Side-chain replacements in an antibody Fv against a DUF5678 domain-containing protein

The target was a DUF5678 domain-containing protein from the Microgenomates group: MTTKKKLSNYQYFLKADTSGYEGQWIAIADAKIVDHGRKADTVYYRVKKKYPGSDISLAKIPREGDLIYDLF

The starting Fv, numbered sequentially along each chain, was: VH: QVQLVQSGAEVKKPGASVKVSCKASGYTFTDHSMHWVRQAPGQGLEWMGTIDPEEGDTNYAQKFQGRVSMTRDTSTSTVYMELSSLRYEDTAVYYCARLRDLNYPIILTGGAFSFLYWGQGTLVTVSS VL: QSVLTQPASVSGSPGQSITISCTGTSSDVGRFDSVSWYQQHPGKAPKLMIYENSKRPSGVSSRFSGSKSGNTASLTISGLQAEDEADYYCFSSTSSDPSVFGGGTKLTVL

Backbone model:
Amino acid sequence: MTTKKKLSNYQYFLKADTSGYEGQWIAIADAKIVDHGRKADTVYYRVKKKYPGSDISLAKIPREGDLIYDLF
Amino acid sequence: QVQLVQSGAEVKKPGASVKVSCKASGYTFTDHSMHWVRQAPGQGLEWMGTIDPEEGDTNYAQKFQGRVSMTRDTSTSTVYMELSSLRYEDTAVYYCARLRDLNYPIILTGGAFSFLYWGQGTLVTVSS
Amino acid sequence: QSVLTQPASVSGSPGQSITISCTGTSSDVGRFDSVSWYQQHPGKAPKLMIYENSKRPSGVSSRFSGSKSGNTASLTISGLQAEDEADYYCFSSTSSDPSVFGGGTKLTVL
């Protein structure tokens, strides 16, 4: 086995189970979902305070029937 | 159309407090946080903090922690910023601002904050 | 002083292109998040010109473009016009500050 490479937040997101987060923002830090909520900035400030040394990614999880413009 | 209308100019003495209001219209008030930004005369923009009007959650810049209090009244769609223990250097124009809509997101690095909507500004003058 | 460094002033002649930089510290490499840019005329509220490093809101001229490389973001104004004379601010989240404006750049059109 070669040296393990940490998943990026993006690589984690591509394979993550986001069931139950439809219509919400999720926050990803250290390649795991760490928080969620209705407003991106509220979630970001909460996570930034808790994970100050981590790269933080935000994603809005579409509801069934929402158009997905940028994931493809 | 989103509008943010702020209360009028204030003159205060050092040591006093000031409470600036920002009335929002043209959108669902509880769906968007309100941010506050100030600008001293001849100086740059300075982010002060934000309030999420849904539950009243706040986040303040460290510089203002302990002196700033942000509140809201959902029945009037109004946010308030109160700054206490005023000093001469608190003389500034105070703006409320709201982010642009994030309707079709992809994964974003960082907070992706962009202030599309601004109030007209409120001049607060601290003088004896 | 802001952790986002901008030149205090830049100048250009009508029709020229100019670039305003916004530089984080070396610790911001790979952590210099989405940048937005604001134009402010005297006595007016700031106006959003660029968001997410390079995107323009509706109604902003294509003369305004943004880019980011490493710990430096850039605002470029092509075809410089007299009304572009204003103060310009970058805004971002950095490793040390979740919400910070750059110090501002005065653009003069000569």
């Amino acid at each position: 086995m070669t040296t393990k490479k940490k998943l990026s937040n993006y690589q984690y997101f591509l394979k993550a189970d986001t069931s139950g987060y439809e219509g919400q923002w999720i926050a990803i830090a250290d390649a795991k979902i760490v928080d969620h909520g209705r407003k991106a900035d509220t979630v970001y400030y909460r996570v930034k305070k808790k994970y100050p040394g981590s790269d933080i990614s935000l994603a809005k999880i579409p509801r069934e029937g929402d158009l997905i413009y940028d994931l493809f | 159309q989103v509008q943010l209308v702020q209360s009028g100019a204030e003159v205060k003495k050092p040591g006093a407090s000031v409470k600036v209001s920002c009335k929002a219209s043209g959108y669902t008030f509880t769906d968007h946080s309100m941010h506050w930004v100030r600008q001293a005369p001849g100086q740059g923009l300075e982010w002060m903090g934000t309030i999420d009007p849904e539950e009243g959650d706040t986040n303040y810049a460290q510089k203002f922690q302990g002196r700033v209090s942000m509140t809201r009244d959902t029945s009037t769609s109004t946010v308030y910023m109160e700054l206490s223990s005023l000093r001469y250097e608190d003389t500034a124009v105070y703006y409320c601002a709201r982010l642009r809509d994030l309707n079709y997101p992809i994964i974003l690095t960082g907070g992706a904050f962009s202030f599309l909507y601004w109030g007209q500004g409120t001049l607060v003058t601290v003088s004896s | 002083q802001s952790v986002l460094t901008q030149p205090a002033s830049v100048s250009g002649s009508p029709g020229q292109s100019i670039t305003i930089s916004c530089t984080g510290t070396s610790s911001d490499v790979g952590r210099f998040d989405s940048v937005s840019w604001y134009q402010q005329h005297p006595g007016k509220a700031p106006k959003l010109m660029i968001y997410e490093n390079s995107k323009r809101p509706s109604g902003v001229s294509s003369r305004f473009s943004g880019s980011k490389s490493g710990n430096t973001a850039s605002l470029t104004i092509s075809g410089l016009q007299a009304e572009d004379e204003a103060d310009y601010y970058c805004f971002s989240s950095t490793s040390s500050d979740p919400s910070v404006f750059g110090g501002g750049t005065k653009l003069t059109v000569l």

All structures and binding effects described here were inferred by computation, and none was observed experimentally.

When the starting design, the first template, underwent heavy-chain D31R, I106V and F113M, its complex was predicted to form less readily. Asp31 had made a salt bridge with target Arg38, whereas Arg31 brought like charges together, a plausible source of the loss. Position 106 remained peripheral, and Met113 kept the contacts of Phe113 with target Asp41 and Tyr44 while adding Tyr45.

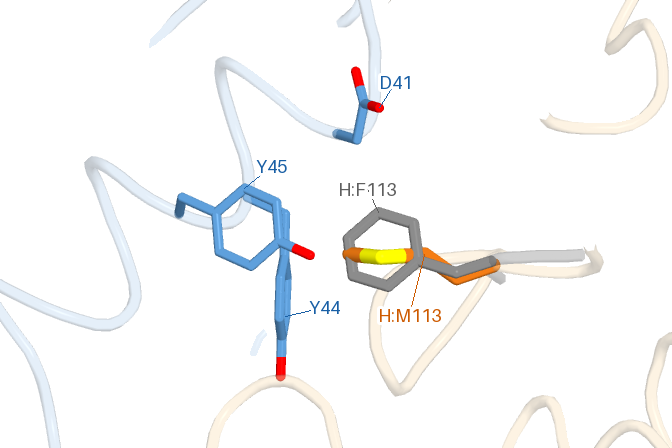
Heavy-chain F113M beside target Asp41, Tyr44 and Tyr45, with the old side chain gray, the new one orange and target residues blue. The close-ups each come from a single predicted structure, whose polar contacts are dashed; only those that persist from model to model count as bonds in the text.

As a result of heavy-chain S33D and H35L, much predicted affinity was lost. Ser33 and His35 had both hydrogen-bonded to target Asp41, and His35 had also rested against target Tyr45. Leu35 made no lasting contact. Asp33 formed hydrogen bonds of its own but placed a carboxylate beside that of target Asp41, probably an unfavorable pairing.

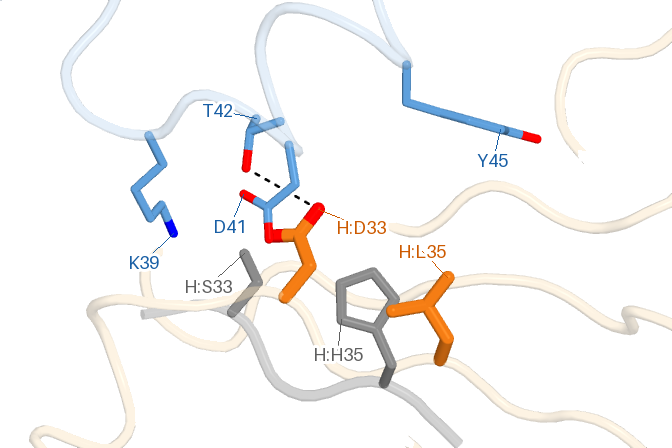
Heavy-chain S33D and H35L with target Lys39, Asp41, Thr42 and Tyr45.

With heavy-chain N59V and I107V in place, the Fv plausibly bound worse, according to the prediction. Val59 lay against target Tyr45 as Asn59 had. In CDR-H3, however, Ile107 had packed against target Tyr10, Phe13 and Ser57, and the shorter valine lost these contacts, suggesting that this largely aromatic site needed more bulk.

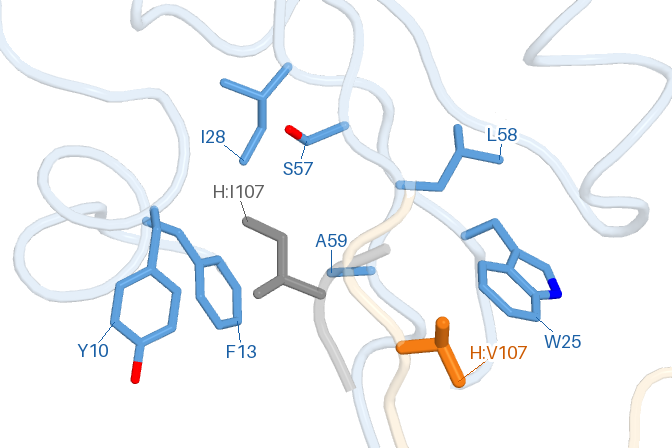
Heavy-chain I107V near target Tyr10, Phe13, Ser57, Leu58 and Ala59.

Heavy-chain D31F and S33D with light-chain S93D, when placed in the template, shifted computed binding very unfavorably. Phe31 touched target Arg38 but could not supply the former salt bridge, and Asp33 again sat near target Asp41. Light-chain Asp93 preserved the serine's hydrogen bond to target Tyr44, so the heavy-chain replacements were the likelier causes.

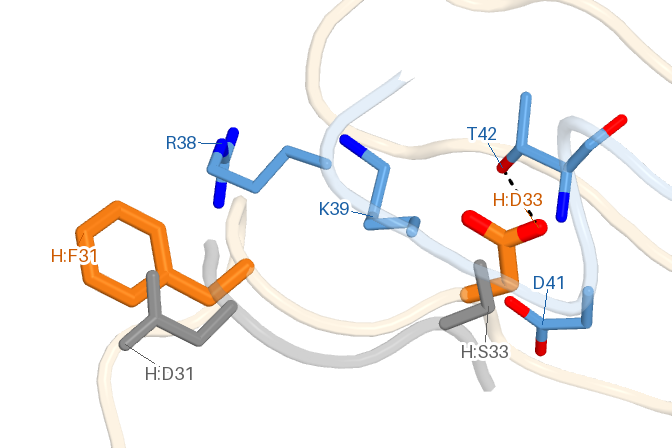
Heavy-chain D31F and S33D with target Arg38, Lys39, Asp41 and Thr42.

If the template received heavy-chain P105R and L108M, the complex was expected to form about as readily. Pro105 had only grazed target Lys60, while Arg105 made a backbone hydrogen bond to it and a salt bridge with target Asp70. Met108 retained the leucine's contact with target Trp25 and backbone bond to target Leu58. The added contacts brought no evident benefit.

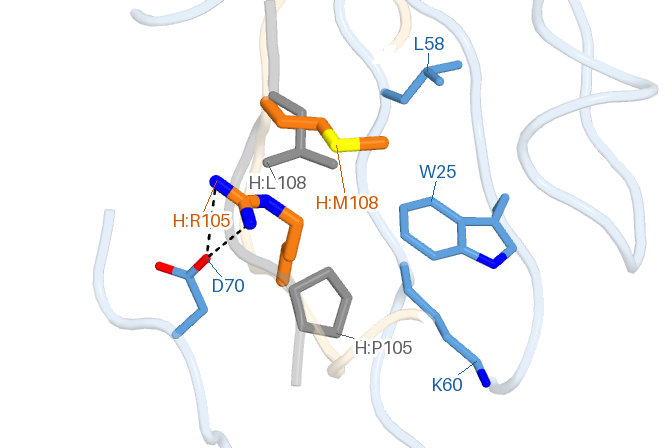
Heavy-chain P105R and L108M with target Trp25, Leu58, Lys60 and Asp70.

Following heavy-chain S33Y, I107P and L108K, predicted affinity fell sharply. This mutant could not be placed reliably on the target, so its contacts were unknown. In principle, tyrosine could crowd the small polar site at 33, proline could distort CDR-H3, and lysine could be ill suited to the surface of target Trp25.

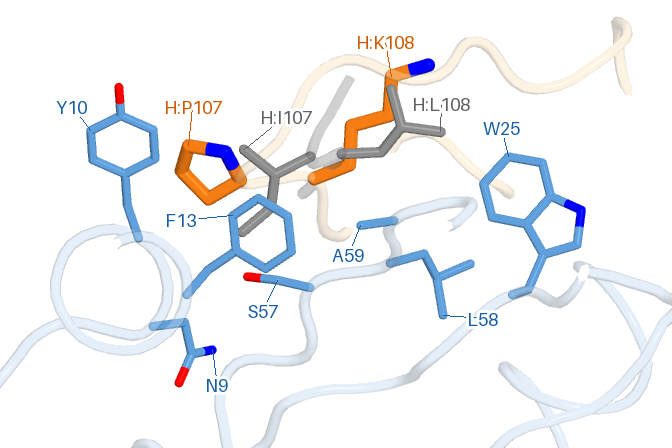
Heavy-chain I107P and L108K with target Tyr10, Phe13, Trp25 and Leu58.

Carrying heavy-chain L108T and G111H and light-chain G30Y, the modelled Fv bound about the same. Thr108 exchanged the leucine's contacts with target Trp25 and Leu58 for a backbone hydrogen bond to target Ser57. His111 packed against target Tyr44, which glycine had only brushed, while light-chain Ser93 lost its packing there. Light-chain Tyr30 found no stable partner. Gains and losses may have cancelled.

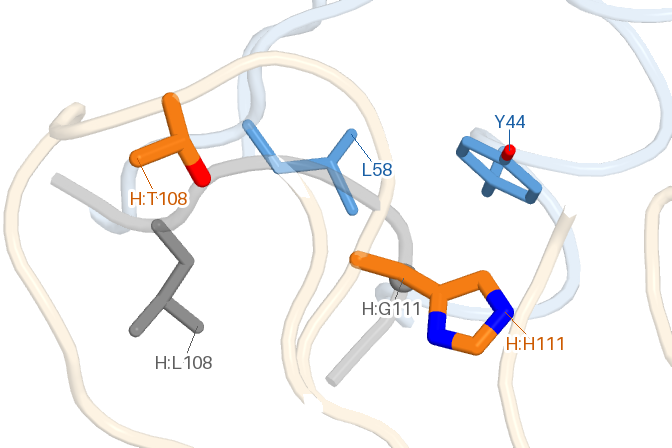
Heavy-chain L108T and G111H with target Tyr44 and Leu58, the old binder superimposed on the new pose.

Introducing heavy-chain H35Q and L99Y shifted predicted binding favorably, and this mutant became the template. Leu99, in CDR-H3, had packed against target Asp41. Tyr99 kept that contact and also reached target Tyr45, with both packing and a hydrogen bond. Gln35 touched these target residues only lightly, unlike His35. The tyrosine's ring and hydroxyl offered the readier explanation, although neither replacement was tested alone.

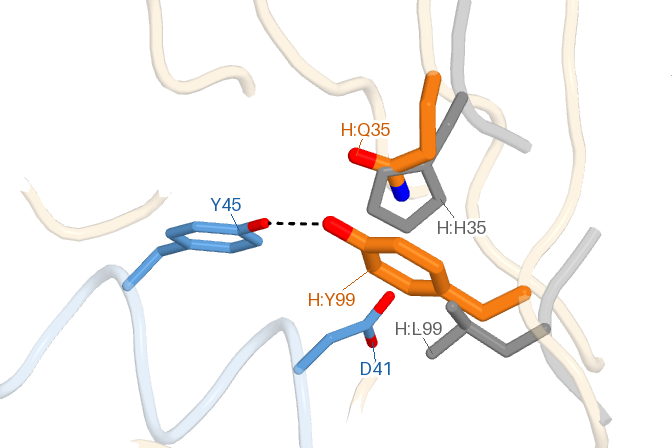
Heavy-chain H35Q and L99Y with target Asp41 and Tyr45.

When the new template underwent heavy-chain T109L and G110W and light-chain S93V, the complex was predicted to form far less readily. Gly110 had paired backbone to backbone with target Ile56. Trp110 bonded to that residue differently and pressed against target Asp55, while heavy-chain Ile107 left target Tyr10 and Phe13, suggesting a displaced loop. Position 109 contributed little in either form, and light-chain Val93 lacked the hydroxyl that had bonded to target Tyr44.

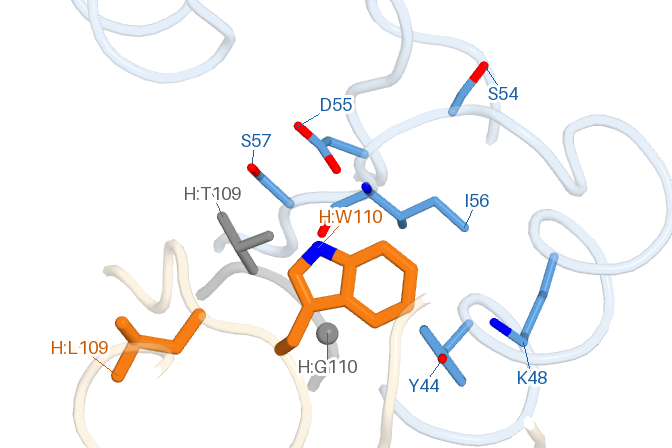
Heavy-chain T109L and G110W near target Asp55, Ile56 and Ser57.

As a result of heavy-chain D57E, I107F and L108Y, computed affinity was gained, and all three were carried forward. In CDR-H2, Asp57 had lacked a steady partner, but the longer glutamate formed a salt bridge with target Arg46. Phe107 kept the isoleucine's contacts with target Tyr10, Phe13 and Ser57 and added Asn9. Tyr108 preserved the backbone bond to target Leu58 and lay against target Trp25, a contact Leu108 had lost in the preceding template. Charge pairing and aromatic packing may both have helped.

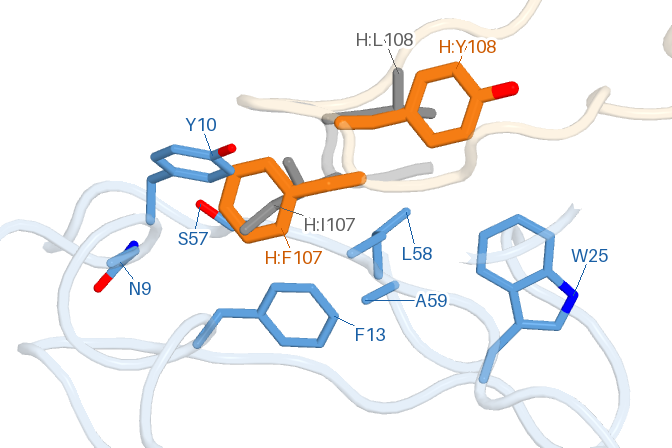
Heavy-chain I107F and L108Y with target Asn9, Tyr10, Phe13, Trp25, Ser57 and Leu58.

With heavy-chain H32Y, L102I and G110E in place, the Fv was expected to bind worse. Position 32 stayed marginal, and Ile102 kept the leucine's contact with target Trp25 while adding a backbone bond to target Lys60. Glu110 gained a hydrogen bond to target Tyr44 and a salt bridge with target Lys48, but the glycine's backbone pairing with target Ile56 disappeared. Heavy-chain Tyr99 also lost its packing against target Tyr45. The new polar contacts apparently did not compensate.

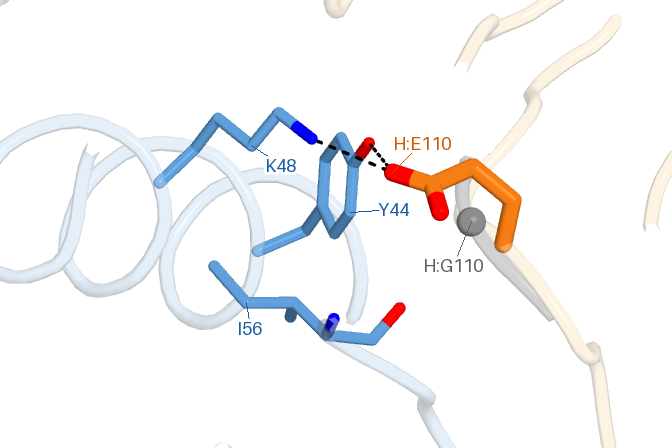
Heavy-chain G110E with target Tyr44, Lys48 and Ile56.

Heavy-chain T30W and E54W, when placed in the template, moved modelled binding steeply downward. Trp30 retained the threonine's hydrogen bond to target Lys39, which used the binder's backbone. Trp54 still touched target Arg38, but the salt bridges from Glu54 to target Arg38 and Lys39 were gone. Bulk seemed a poor substitute for negative charge at this basic patch.

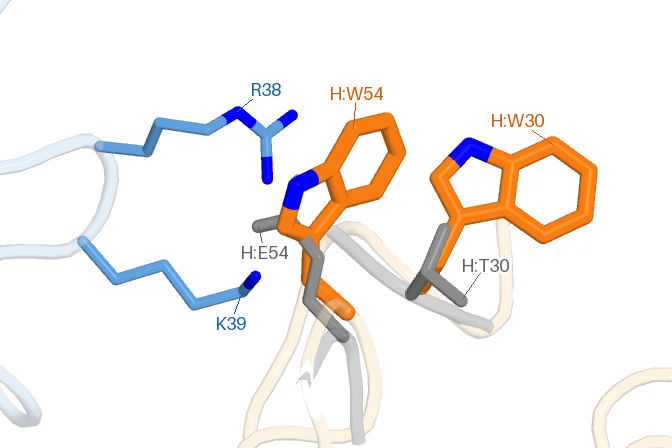
Heavy-chain T30W and E54W with target Arg38 and Lys39.

If the template took on heavy-chain Y104P and I106V, the complex was expected to form about as readily as before. Tyr104 and Ile106 had both contacted target Lys60, the latter also through a backbone hydrogen bond. Pro104 had no persistent contact, and Val106 lay against target Phe13 instead. This part of CDR-H3 appeared to tolerate rearrangement.

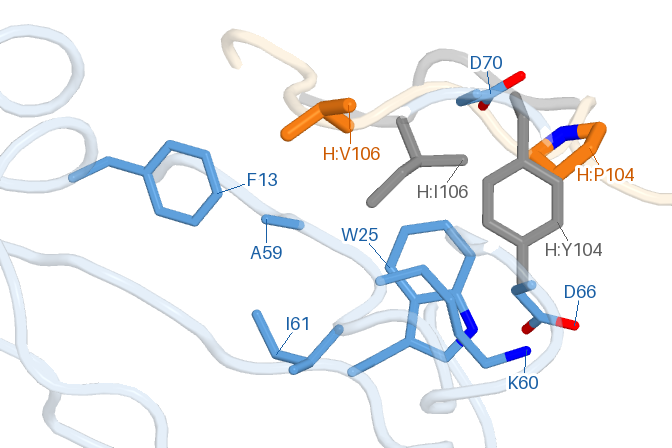
Heavy-chain Y104P and I106V near target Phe13, Trp25 and Lys60.

As a result of heavy-chain Y104P and P105Y, predicted affinity rose, and this mutant became the template. Pro104 packed against target Lys60 as the tyrosine had, and position 105 made no steady contact before or after, so the replaced residues' own contacts did not explain the gain. Heavy-chain Phe107, however, now also reached target Ile28 and Ala59. Moving the proline may have reshaped the loop and seated that ring more fully.

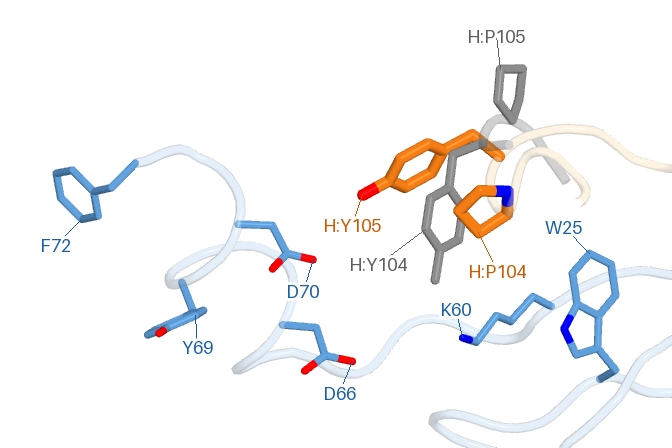
Heavy-chain Y104P and P105Y near target Trp25, Lys60 and Asp70.

With heavy-chain F107T and Y108F in place, the Fv was computed to bind far worse. The loop seemed to slip by one residue. Phe108 took over target Asn9, Tyr10, Phe13 and Ser57 from Phe107, while heavy-chain Thr109 inherited target Trp25 and Leu58 from Tyr108. Thr107 moved to target Lys60 and Ile68, and heavy-chain Gly110 lost its bond to target Ile56. A ring still occupied the aromatic site, but apparently at a cost to the surrounding loop.

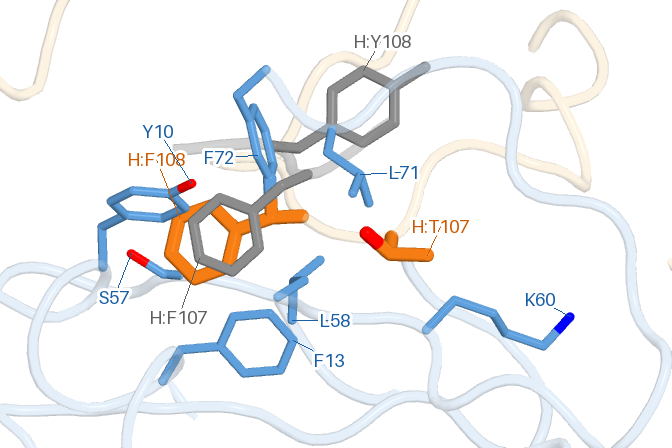
Heavy-chain F107T and Y108F with target Tyr10, Phe13, Ser57, Leu58 and Lys60, the old binder superimposed on the new pose.

Heavy-chain F107Y and light-chain P98V, when added to the template, left predicted binding about where it was. Tyr107 kept most of the phenylalanine's packing, lost that with target Asn9 and Ile28, and hydrogen-bonded to target Ser57 and the backbone of target Asn9 and Tyr10. Light-chain Val98 met target Tyr45 and Lys48 just as proline had. Both replacements preserved the general character of the contacts.

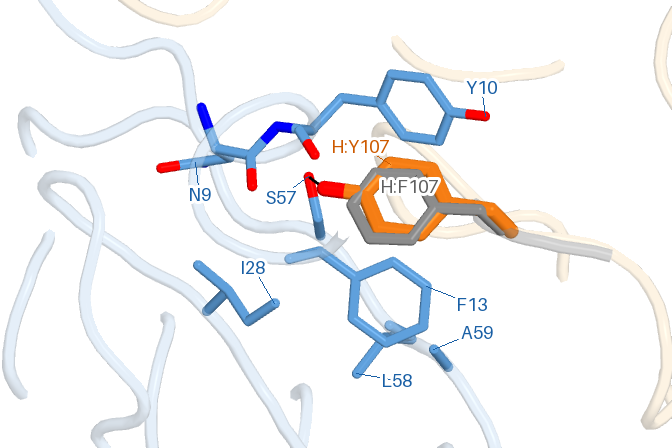
Heavy-chain F107Y with target Asn9, Tyr10, Phe13, Ile28, Ser57 and Ala59.

When the template underwent heavy-chain D52R and G111E and light-chain S95G, the complex was predicted to form much less readily. Asp52 had made a salt bridge with target Lys39 and a hydrogen bond to target Thr42, whereas Arg52 merely touched Thr42. Glu111 packed against target Tyr44, which glycine had skimmed, and light-chain position 95 remained peripheral. The Fv shifted on the target, separating heavy-chain Trp47 from target Tyr45 and heavy-chain Glu57 from target Arg46. The charge reversal at 52 was the most plausible cause.

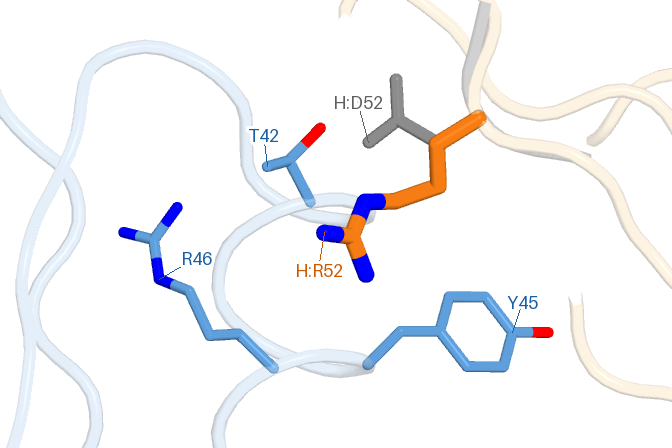
Heavy-chain D52R with target Thr42, Tyr45 and Arg46, the old binder superimposed on the new pose.

The best design combined heavy-chain H35Q, D57E, L99Y, Y104P, P105Y, I107F and L108Y with the original light chain. It was predicted to bind far better than the starting Fv, with a confidently modelled interface.

Its sequence was: VH: QVQLVQSGAEVKKPGASVKVSCKASGYTFTDHSMQWVRQAPGQGLEWMGTIDPEEGETNYAQKFQGRVSMTRDTSTSTVYMELSSLRYEDTAVYYCARYRDLNPYIFYTGGAFSFLYWGQGTLVTVSS VL: QSVLTQPASVSGSPGQSITISCTGTSSDVGRFDSVSWYQQHPGKAPKLMIYENSKRPSGVSSRFSGSKSGNTASLTISGLQAEDEADYYCFSSTSSDPSVFGGGTKLTVL

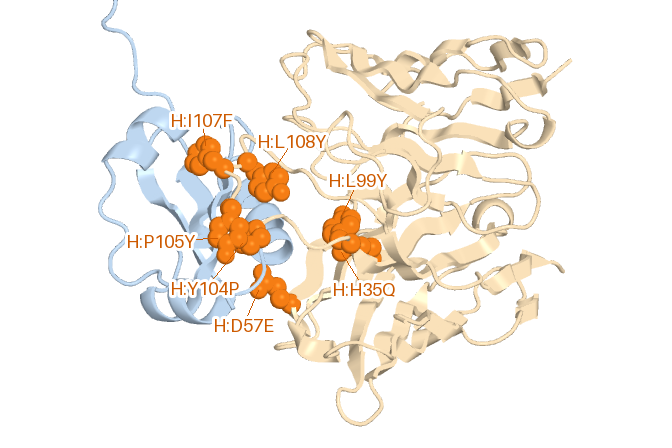
The final complex, with the target pale blue, the binder pale orange and side chains that differ from the start shown as orange spheres.

Because replacements were always made in groups, the preferences of single positions remained inferences. The predictions favored acidic residues at heavy-chain 31, 52, 54 and 57, facing target Arg38, Lys39 and Arg46. Near target Asp41 and Thr42 they favored neutral hydrogen-bonding side chains, namely heavy-chain Ser33 and Gln35, which bonded to Asp41 in the final model. Target Tyr44 and Tyr45 suited a mixture of packing and hydroxyl groups, supplied chiefly by heavy-chain Trp47, Tyr99 and Phe113 and light-chain Ser93, Pro98 and Ser99.

In CDR-H3, the predictions favored phenylalanine or tyrosine at heavy-chain 107, against target Tyr10 and Phe13, supported by Pro104 and Tyr105. The more tolerant position 108 was well served by tyrosine against target Trp25, and backbone bonds from heavy-chain 108 and Gly110 held target Leu58 and Ile56. The features to avoid were positive charge or lost acids opposite the target's basic patch, an acid at heavy-chain 33, a small residue at 107 and a large one at 110. New salt bridges did not by themselves ensure better predicted binding.